Designing a minibinder against phycocyanin

The target is phycocyanin from Cyanophyceae, with this sequence: MFLKSEDLVNRIKDPSIEGEFLENLASLSRQESFMLINEILGDRNALVRRFGLSLIKKINWNKDELLAFMEKGLLLRHPSEIRYWYEAIAPQLGFELILDLMETYIEKDPDVLQRAWYYLDLMIRSRFENLADRLKLIQTKFREKNGREVWALNQSAIISE

The starting binder has this sequence: DELDDFFDNEFNASDEEKADEAFIKLLAIFKKEMLENGELDPEKFEKAMDRFDKKAMEQLLAQ

Modelled complex:
């Protein structure tokens, strides 16, 4: 592990850094690569996290690794950032498993979900119509269990709920 | 318009907390329009989200 997240902060604006980092990752074991990516994704600096998300898209990960990444994004509780996590992870993991994970947080920690709905509703209703009913059920359960507002795409959906 | 005023005059995403606050303000603009118009324009919303992402990145990189 010759590149650390703190070294990355100083070099994040260098356009060659992604290629250099991918070369270093190729010299690491799978476990070492996973640990390093997790460290980058947990960095306090948003640029560093954004860089880590760009790397996720270029590497093949198993289901458990992708679920760990997605959970890290949810736990950050940054509504301005969660879109990047969905876009980076969903192509390999799929939204079915993301929704499974999010449903566990209705009871476990609803604050996680409160800050995660905004992009999700748009992405699923427009791009993954077969999951729209599932998302609606999860949001209804969240609203009923927690007495909290869920942002919705249109007023017709708000009125009917 | 209200979106242009927000992005030109009120937008501040210079750190994570400010970016989240700015994002919540942006969503409030769309919630108001949705309540007034009876529905959200998905294309307008997606373009505003892309505009937000771009400007937030520019502010973070300028530091």
């Amino acid at each position: 592990m010759f590149l650390k997240s703190e070294d990355l902060v100083n070099r994040i604006k260098d356009p060659s850094i992604e290629g250099e980092f991918l070369e270093n990752l190729a010299s690491l074991s799978r476990q070492e690569s996973f640990m390093l990516i997790n460290e980058i994704l947990g960095d306090r600096n948003a640029l560093v996290r954004r860089f880590g998300l760009s790397l996720i898209k270029k590497i093949n990960w198993n289901k458990d690794e992708l679920l760990a990444f997605m959970e890290k994004g949810l736990l950050l509780r940054h509504p301005s950032e969660i879109r990047y996590w969905y876009e980076a992870i969903a192509p390999q993991l799929g939204f079915e498993l993301i929704l499974d994970l999010m449903e566990t947080y209705i009871e476990k920690d609803p604050d996680v979900l409160q800050r995660a709905w905004y992009y999700l509703d748009l992405m699923i209703r427009s791009r993954f119509e077969n999951l729209a009913d599932r998302l609606k059920l999860i949001q209804t359960k969240f609203r009923e269990k927690n007495g909290r507002e869920v942002w919705a795409l249109n007023q017709s959906a708000i009125i009917s709920e | 318009d209200e979106l242009d005023d927000f992005f030109d005059n009120e937008f501040n995403a210079s750190d994570e907390e400010k970016a989240d606050e700015a994002f919540i303000k942006l969503l409030a603009i769309f919630k108001k329009e949705m309540l007034e118009n009876g529905e959200l324009d998905p294309e307008k919303f997606e373009k505003a989200m892309d505009r937000f992402d771009k400007k937030a990145m520019e502010q973070l990189l300028a530091q």

All structures and binding effects here are computed predictions, not experimental measurements.

Problem. In the first round the incumbent, our best design so far, is the starting binder. Its F23, on helix 2, rests against target P79, S80 and Y118, while F52, on helix 3, meets S80. What do F23E and F52L do together?

Solution. The modelled interaction gets far weaker, and no reliable binding position emerges. Burying a charge in place of an aromatic ring is a plausible cause, but either mutation could be responsible. Both are dropped.

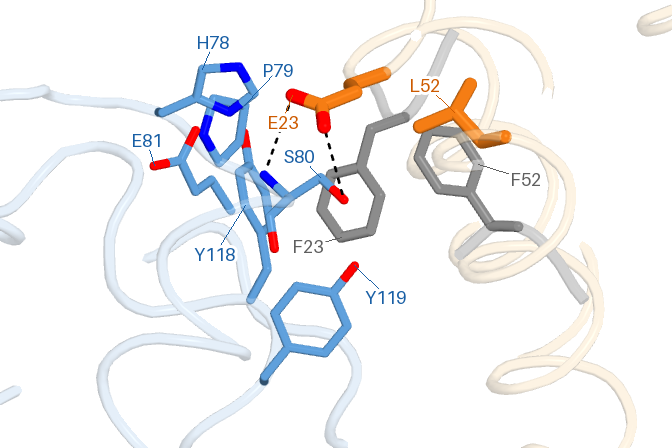
F23E and F52L near target P79, S80 and Y118, with old side chains gray, new ones orange and target residues blue. These views use one predicted model apiece and draw its polar contacts as dashes; some don't hold up in repeat predictions, and the text doesn't count them.

Problem. Binder D20, on helix 2, lies against target H78 and P79 and hydrogen-bonds to H78 and S80, including the S80 backbone. What happens when D20K reverses its charge?

Solution. By the score, little changes, and the incumbent stays. Lysine loses the hydrogen bonds but still touches H78 and P79, so perhaps packing by its long side chain compensates.

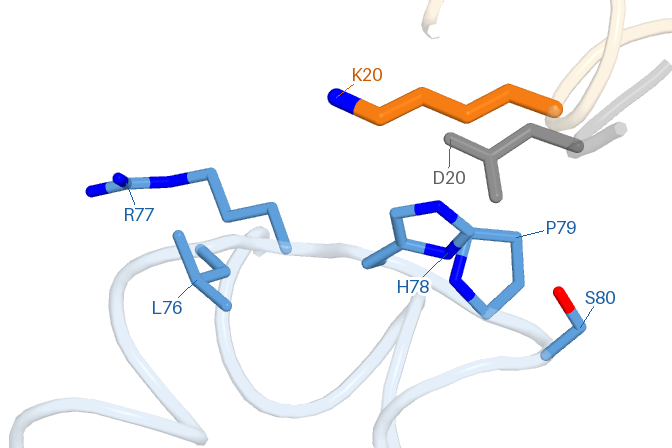
D20K beside target H78, P79 and S80.

Problem. On the same helix, E16 forms a salt bridge with target R49 and both touches and hydrogen-bonds to H78. How does E16R fare?

Solution. It is inferior by the score and is discarded. Arginine reaches target S80 and pairs with E81, but it puts a positive charge near R49, and binder D20 loses its bond to the S80 backbone. Those costs probably outweigh the gains.

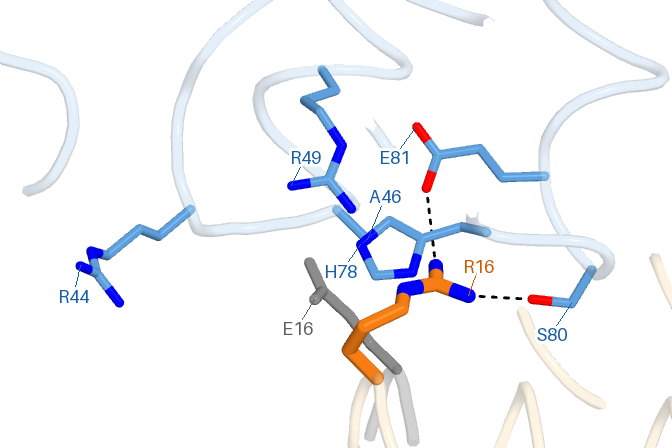
E16R among target R49, H78, S80 and E81.

Problem. Binder A19, also on helix 2, only grazes target S80. What does A19L do?

Solution. The modelled interaction holds about level, so alanine stays. Leucine makes fuller contact with S80, but covering a small polar residue apparently earns little.

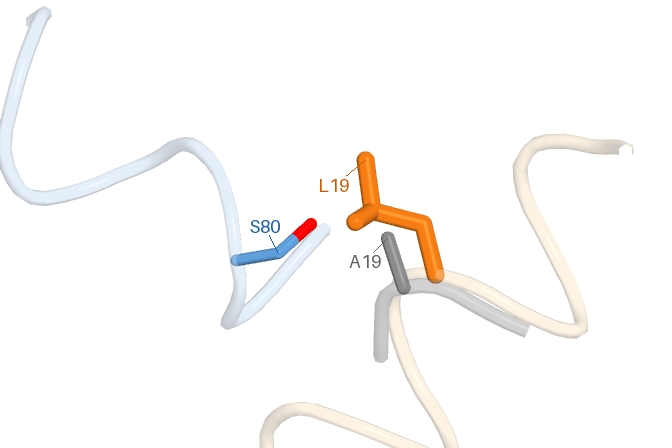
A19L next to target S80.

Problem. D53, on binder helix 3, leans on target Y84 and hydrogen-bonds to it, while the terminal Q63 has no lasting contact. What follows from D53P with Q63D?

Solution. The modelled interaction weakens, and neither is kept. Proline touches Y84 without the hydrogen bond, and the binder shifts, taking its M57 off target L47. Proline may distort the helix, though its effect is not isolated.

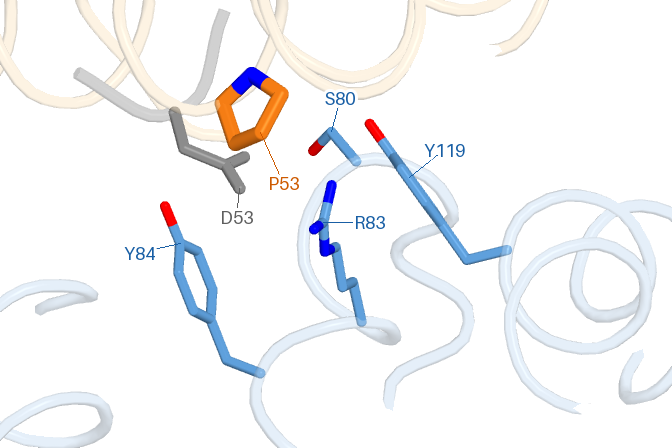
D53P near target R83 and Y84.

Problem. Return to binder E16, the partner of target R49 and H78. What does proline do here, in E16P?

Solution. The modelled interaction gets stronger, and E16P enters the incumbent. Proline keeps only the packing against H78, while binder F45 gains contact with target L153 and binder L60 with target A46. Proline is often tolerated near the start of a helix, where it may steady the backbone, and unlike arginine it brings no charge toward R49.

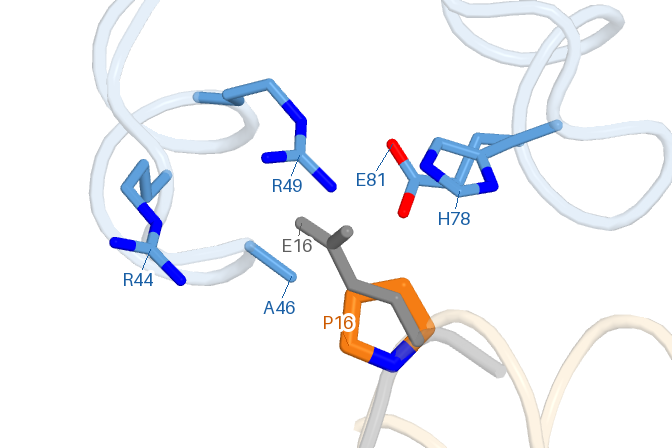
E16P with target R49 and H78.

Problem. On binder helix 3, A56 has no stable partner and M57 touches target L47. What comes of A56L and M57L?

Solution. The score is essentially unmoved, as is the incumbent. Binder L56 meets target Y84, and L57 trades target L47 for R50. The gains and losses may cancel.

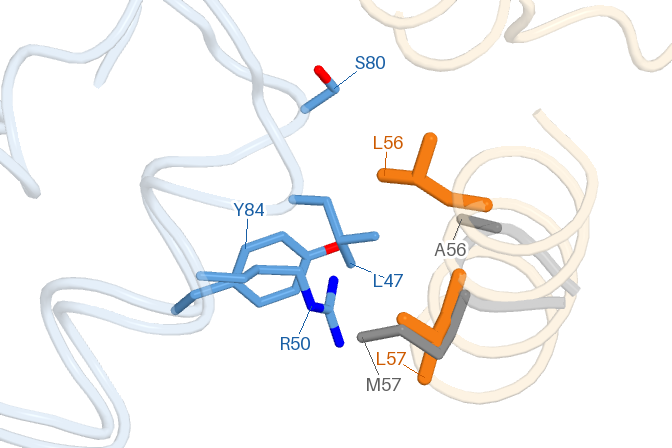
A56L and M57L near target L47, R50 and Y84.

Problem. Binder D53 now has a salt bridge to target R83 besides its hold on Y84, and binder A19 still brushes target S80. How do A19G and D53S compare with the incumbent?

Solution. They roughly tie by the score and are not adopted. Glycine stays at the edge of S80, and serine touches Y84 without the salt bridge or hydrogen bond. Those bonds seem dispensable, which fits a backbone explanation for D53P.

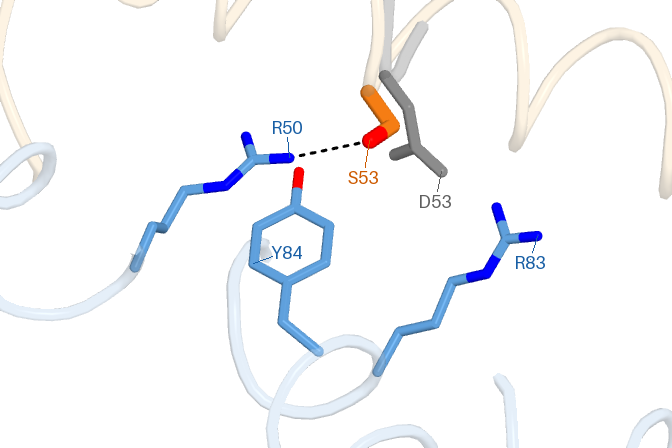
D53S facing target R50, R83 and Y84.

Problem. Along binder helix 2, A19 skims target S80, K31 lies on target W151, and L35 has no regular contact. What about A19T, K31V and L35Y?

Solution. This variant is far inferior by the score and is set aside. The binder moves, with V31 now against target L122 and Q155, while T19 and Y35 make only glancing contact. Binder P16, L27 and L40 lose target H78, W151 and L153, respectively. The displacement probably matters, but no single mutation can be blamed.

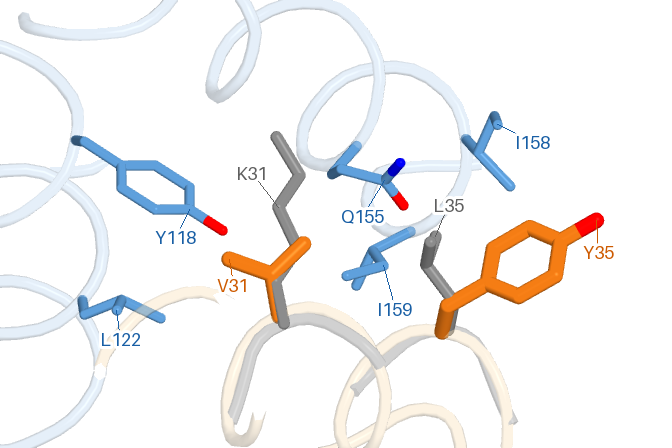
K31V and L35Y near target L122, Q155 and I159, with the old binder laid onto the new pose.

Problem. Late in helix 3, binder L60 sits against target A46 and L47. What is the effect of L60F?

Solution. The modelled interaction gets weaker, so leucine remains. Phenylalanine has the same partners, but binder L61 loses its backbone hydrogen bond to target K13, and binder L40 leaves target L153. The bulkier ring may disturb how the binder sits.

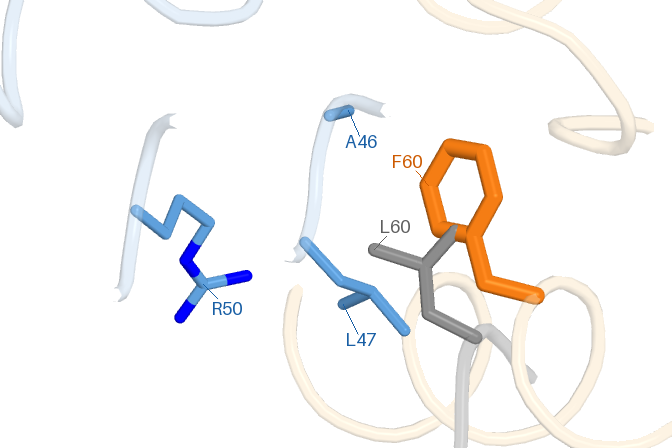
L60F against target A46 and L47.

Problem. Binder D20 still engages target H78, P79 and S80. D20E keeps the charge and adds a carbon. What do you expect?

Solution. A much weaker modelled interaction results, with no dependable placement, and the mutation is rejected. The longer acid may fit the hydrogen-bond geometry poorly, but length alone cannot explain this, since lysine is tolerated in the starting binder.

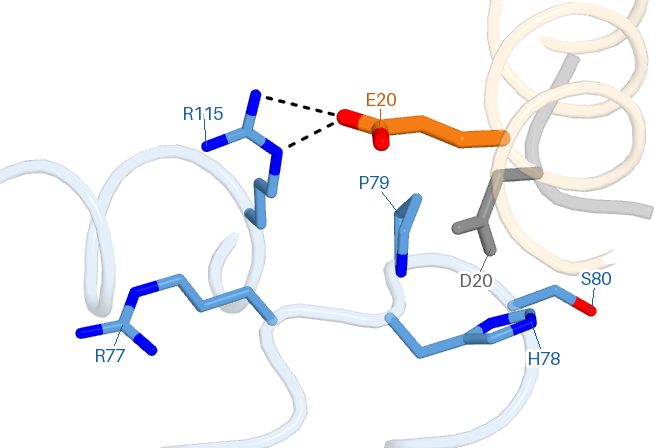
D20E near target H78, P79 and S80.

Problem. On binder helix 3, F45 nestles among target Y119, L122, W151 and L153, E46 grazes Y119, and L60 meets A46 and L47. What do F45Y, E46M and L60I bring?

Solution. By the score they are far inferior, and the incumbent stands. Tyrosine hydrogen-bonds to the target Y118 backbone but loses Y119 and W151, methionine scarcely reaches the target, and isoleucine loses A46. A hydroxyl may suit this hydrophobic patch poorly, though the mutations are not tested separately.

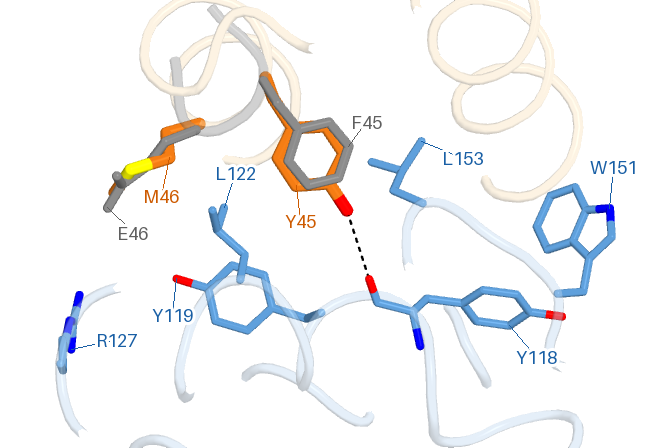
F45Y and E46M among target Y118, L122, W151 and L153.

Problem. Binder M34 touches target L153, binder F52 touches target S80, and binder D53 bonds to target R83 and Y84. How does a round of M34V, F52H and D53W turn out?

Solution. The modelled interaction weakens sharply, and all are dropped. With no trustworthy pose, contacts cannot tell us why, although tryptophan could crowd R83 and Y84.

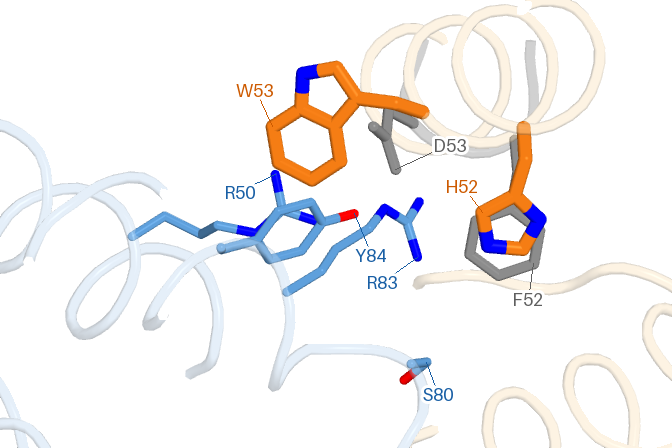
D53W and F52H near target S80, R83 and Y84, with the variant laid onto the earlier design's pose.

Problem. D20N preserves the size of the binder aspartate facing target H78, P79 and S80, but removes its charge. What happens?

Solution. The variant is far inferior by the score and cannot be placed with confidence, so D20 stays. Aspartate's particular hydrogen bonding may matter, but the contacts do not explain why lysine is tolerated, albeit before E16P, when closer relatives are not.

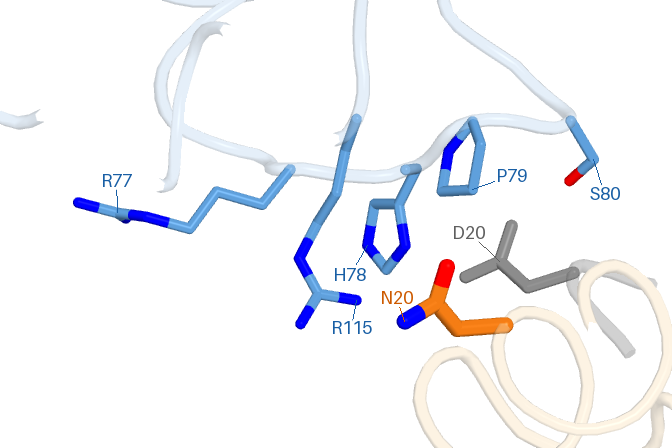
D20N alongside target H78, P79 and S80.

Problem. Binder N9, on helix 1, has no persistent target contact, while L27, on helix 2, lies against target Y118 and W151. Where do N9S and L27M lead?

Solution. The pair is superior by the score and joins the incumbent. S9 remains off the interface, and M27 keeps the same partners. Flexible methionine may fit the aromatic rings better, though a contribution from serine cannot be excluded.

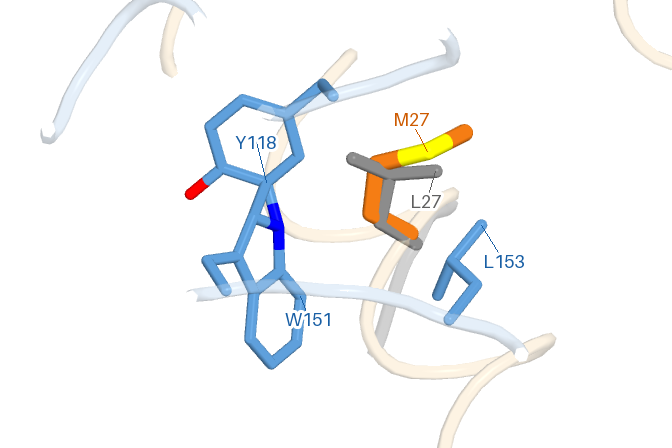
L27M beside target Y118 and W151.

Problem. On binder helix 2, A28 lacks a steady partner and K31 now only brushes target W151. What results from A28R and K31Q?

Solution. The modelled interaction gets weaker, and neither carries forward. Arginine finds no partner, and glutamine just reaches target A152 and L153. Such marginal contacts leave the loss unexplained.

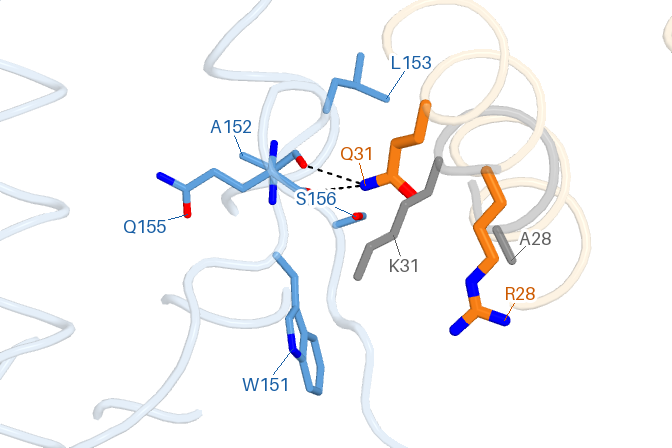
K31Q and A28R near target W151, A152 and L153.

Problem. Binder F23 covers target P79, S80 and Y118, the binder's loop residue L40 currently has no firm contact, and its M49, on helix 3, touches target Y119. What do F23L, L40I and M49W do?

Solution. They strengthen the modelled interaction and give a new incumbent. L23 keeps P79 and S80 but releases Y118, while W49 spreads across target R83, Y118 and Y119. I40 meets target W151 and L153, with a backbone-to-backbone hydrogen bond to L153, and binder F30 also reaches W151. Broader packing and an anchored loop probably help, but the credit belongs to the set.

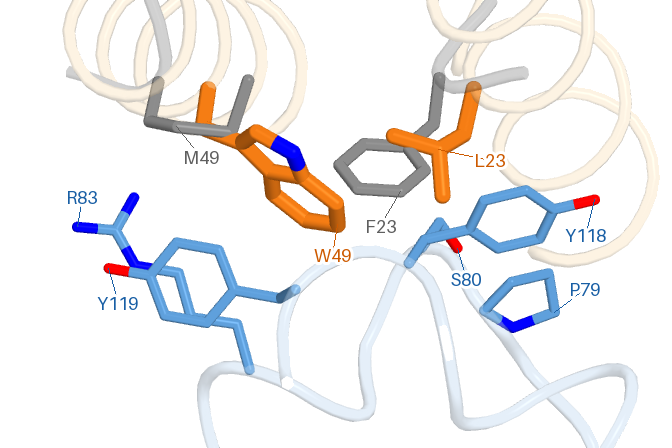
F23L and M49W among target P79, R83, Y118 and Y119.

Problem. Binder D50, on helix 3, forms a salt bridge with target R83. How does D50N fare?

Solution. By the score it is far inferior, so aspartate is retained. Asparagine offers R83 only a hydrogen bond, and binder L61 loses contact with target K13. This lone mutation suggests that the charge pairing matters.

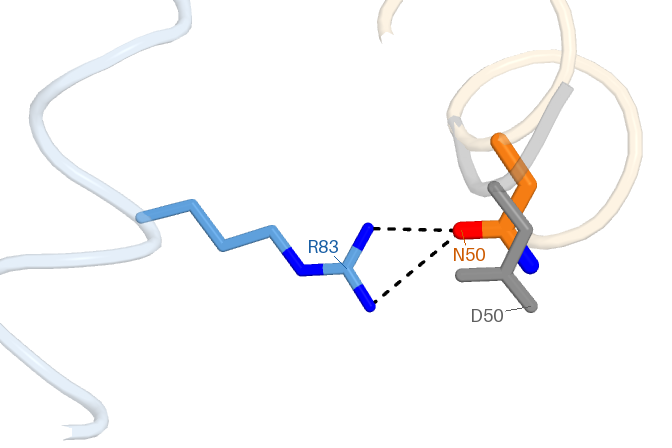
D50N facing target R83.

Problem. In the binder's loop, E39 lightly touches target L153 and N154. What does E39I change?

Solution. The modelled interaction stays about the same, and the incumbent holds. Isoleucine settles against N154, but a hydrophobic side chain probably gains little from that polar neighbor.

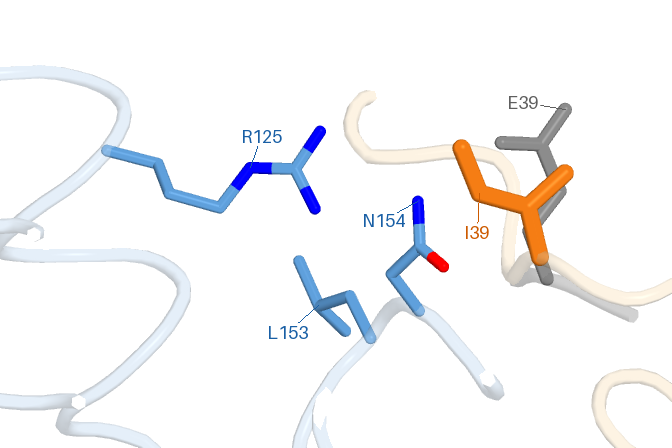
E39I near target L153 and N154.

The best design carries N9S, E16P, F23L, L27M, L40I and M49W. It is far superior to the start by the score, and its interface is predicted with confidence. Its sequence is: DELDDFFDSEFNASDPEKADEALIKLMAIFKKEMLENGEIDPEKFEKAWDRFDKKAMEQLLAQ

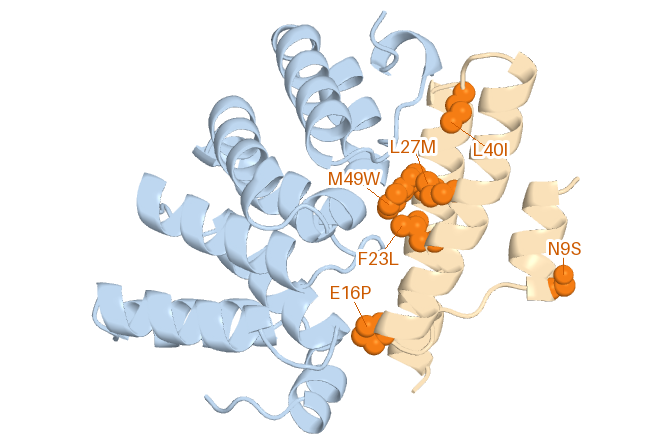
The whole final complex, with the target pale blue, the binder pale orange and side chains that differ from the start as orange spheres.

What, then, does this target want? The predictions favor hydrophobic coverage of target Y118, Y119, L122, W151 and L153, supplied by binder M27, F30, I40, F45 and W49, with the backbone of I40 bonded to L153. They favor a negative charge at binder position 50, opposite target R83, whereas position 53 appears to tolerate serine. Around target H78, P79 and S80, they favor proline at binder position 16, aspartate at 20 and a hydrophobic residue at 23. Against target A46 and L47, they favor leucine at 60.

The predictions disfavor arginine at binder position 16, glutamate or asparagine at 20, asparagine at 50 and phenylalanine at 60. Less certainly, because these come with other mutations, they disfavor a charge at 23, valine or glutamine at 31, tyrosine at 45, and proline or tryptophan at 53. Extra hydrophobic contact at 19 or 39 brings no clear predicted gain.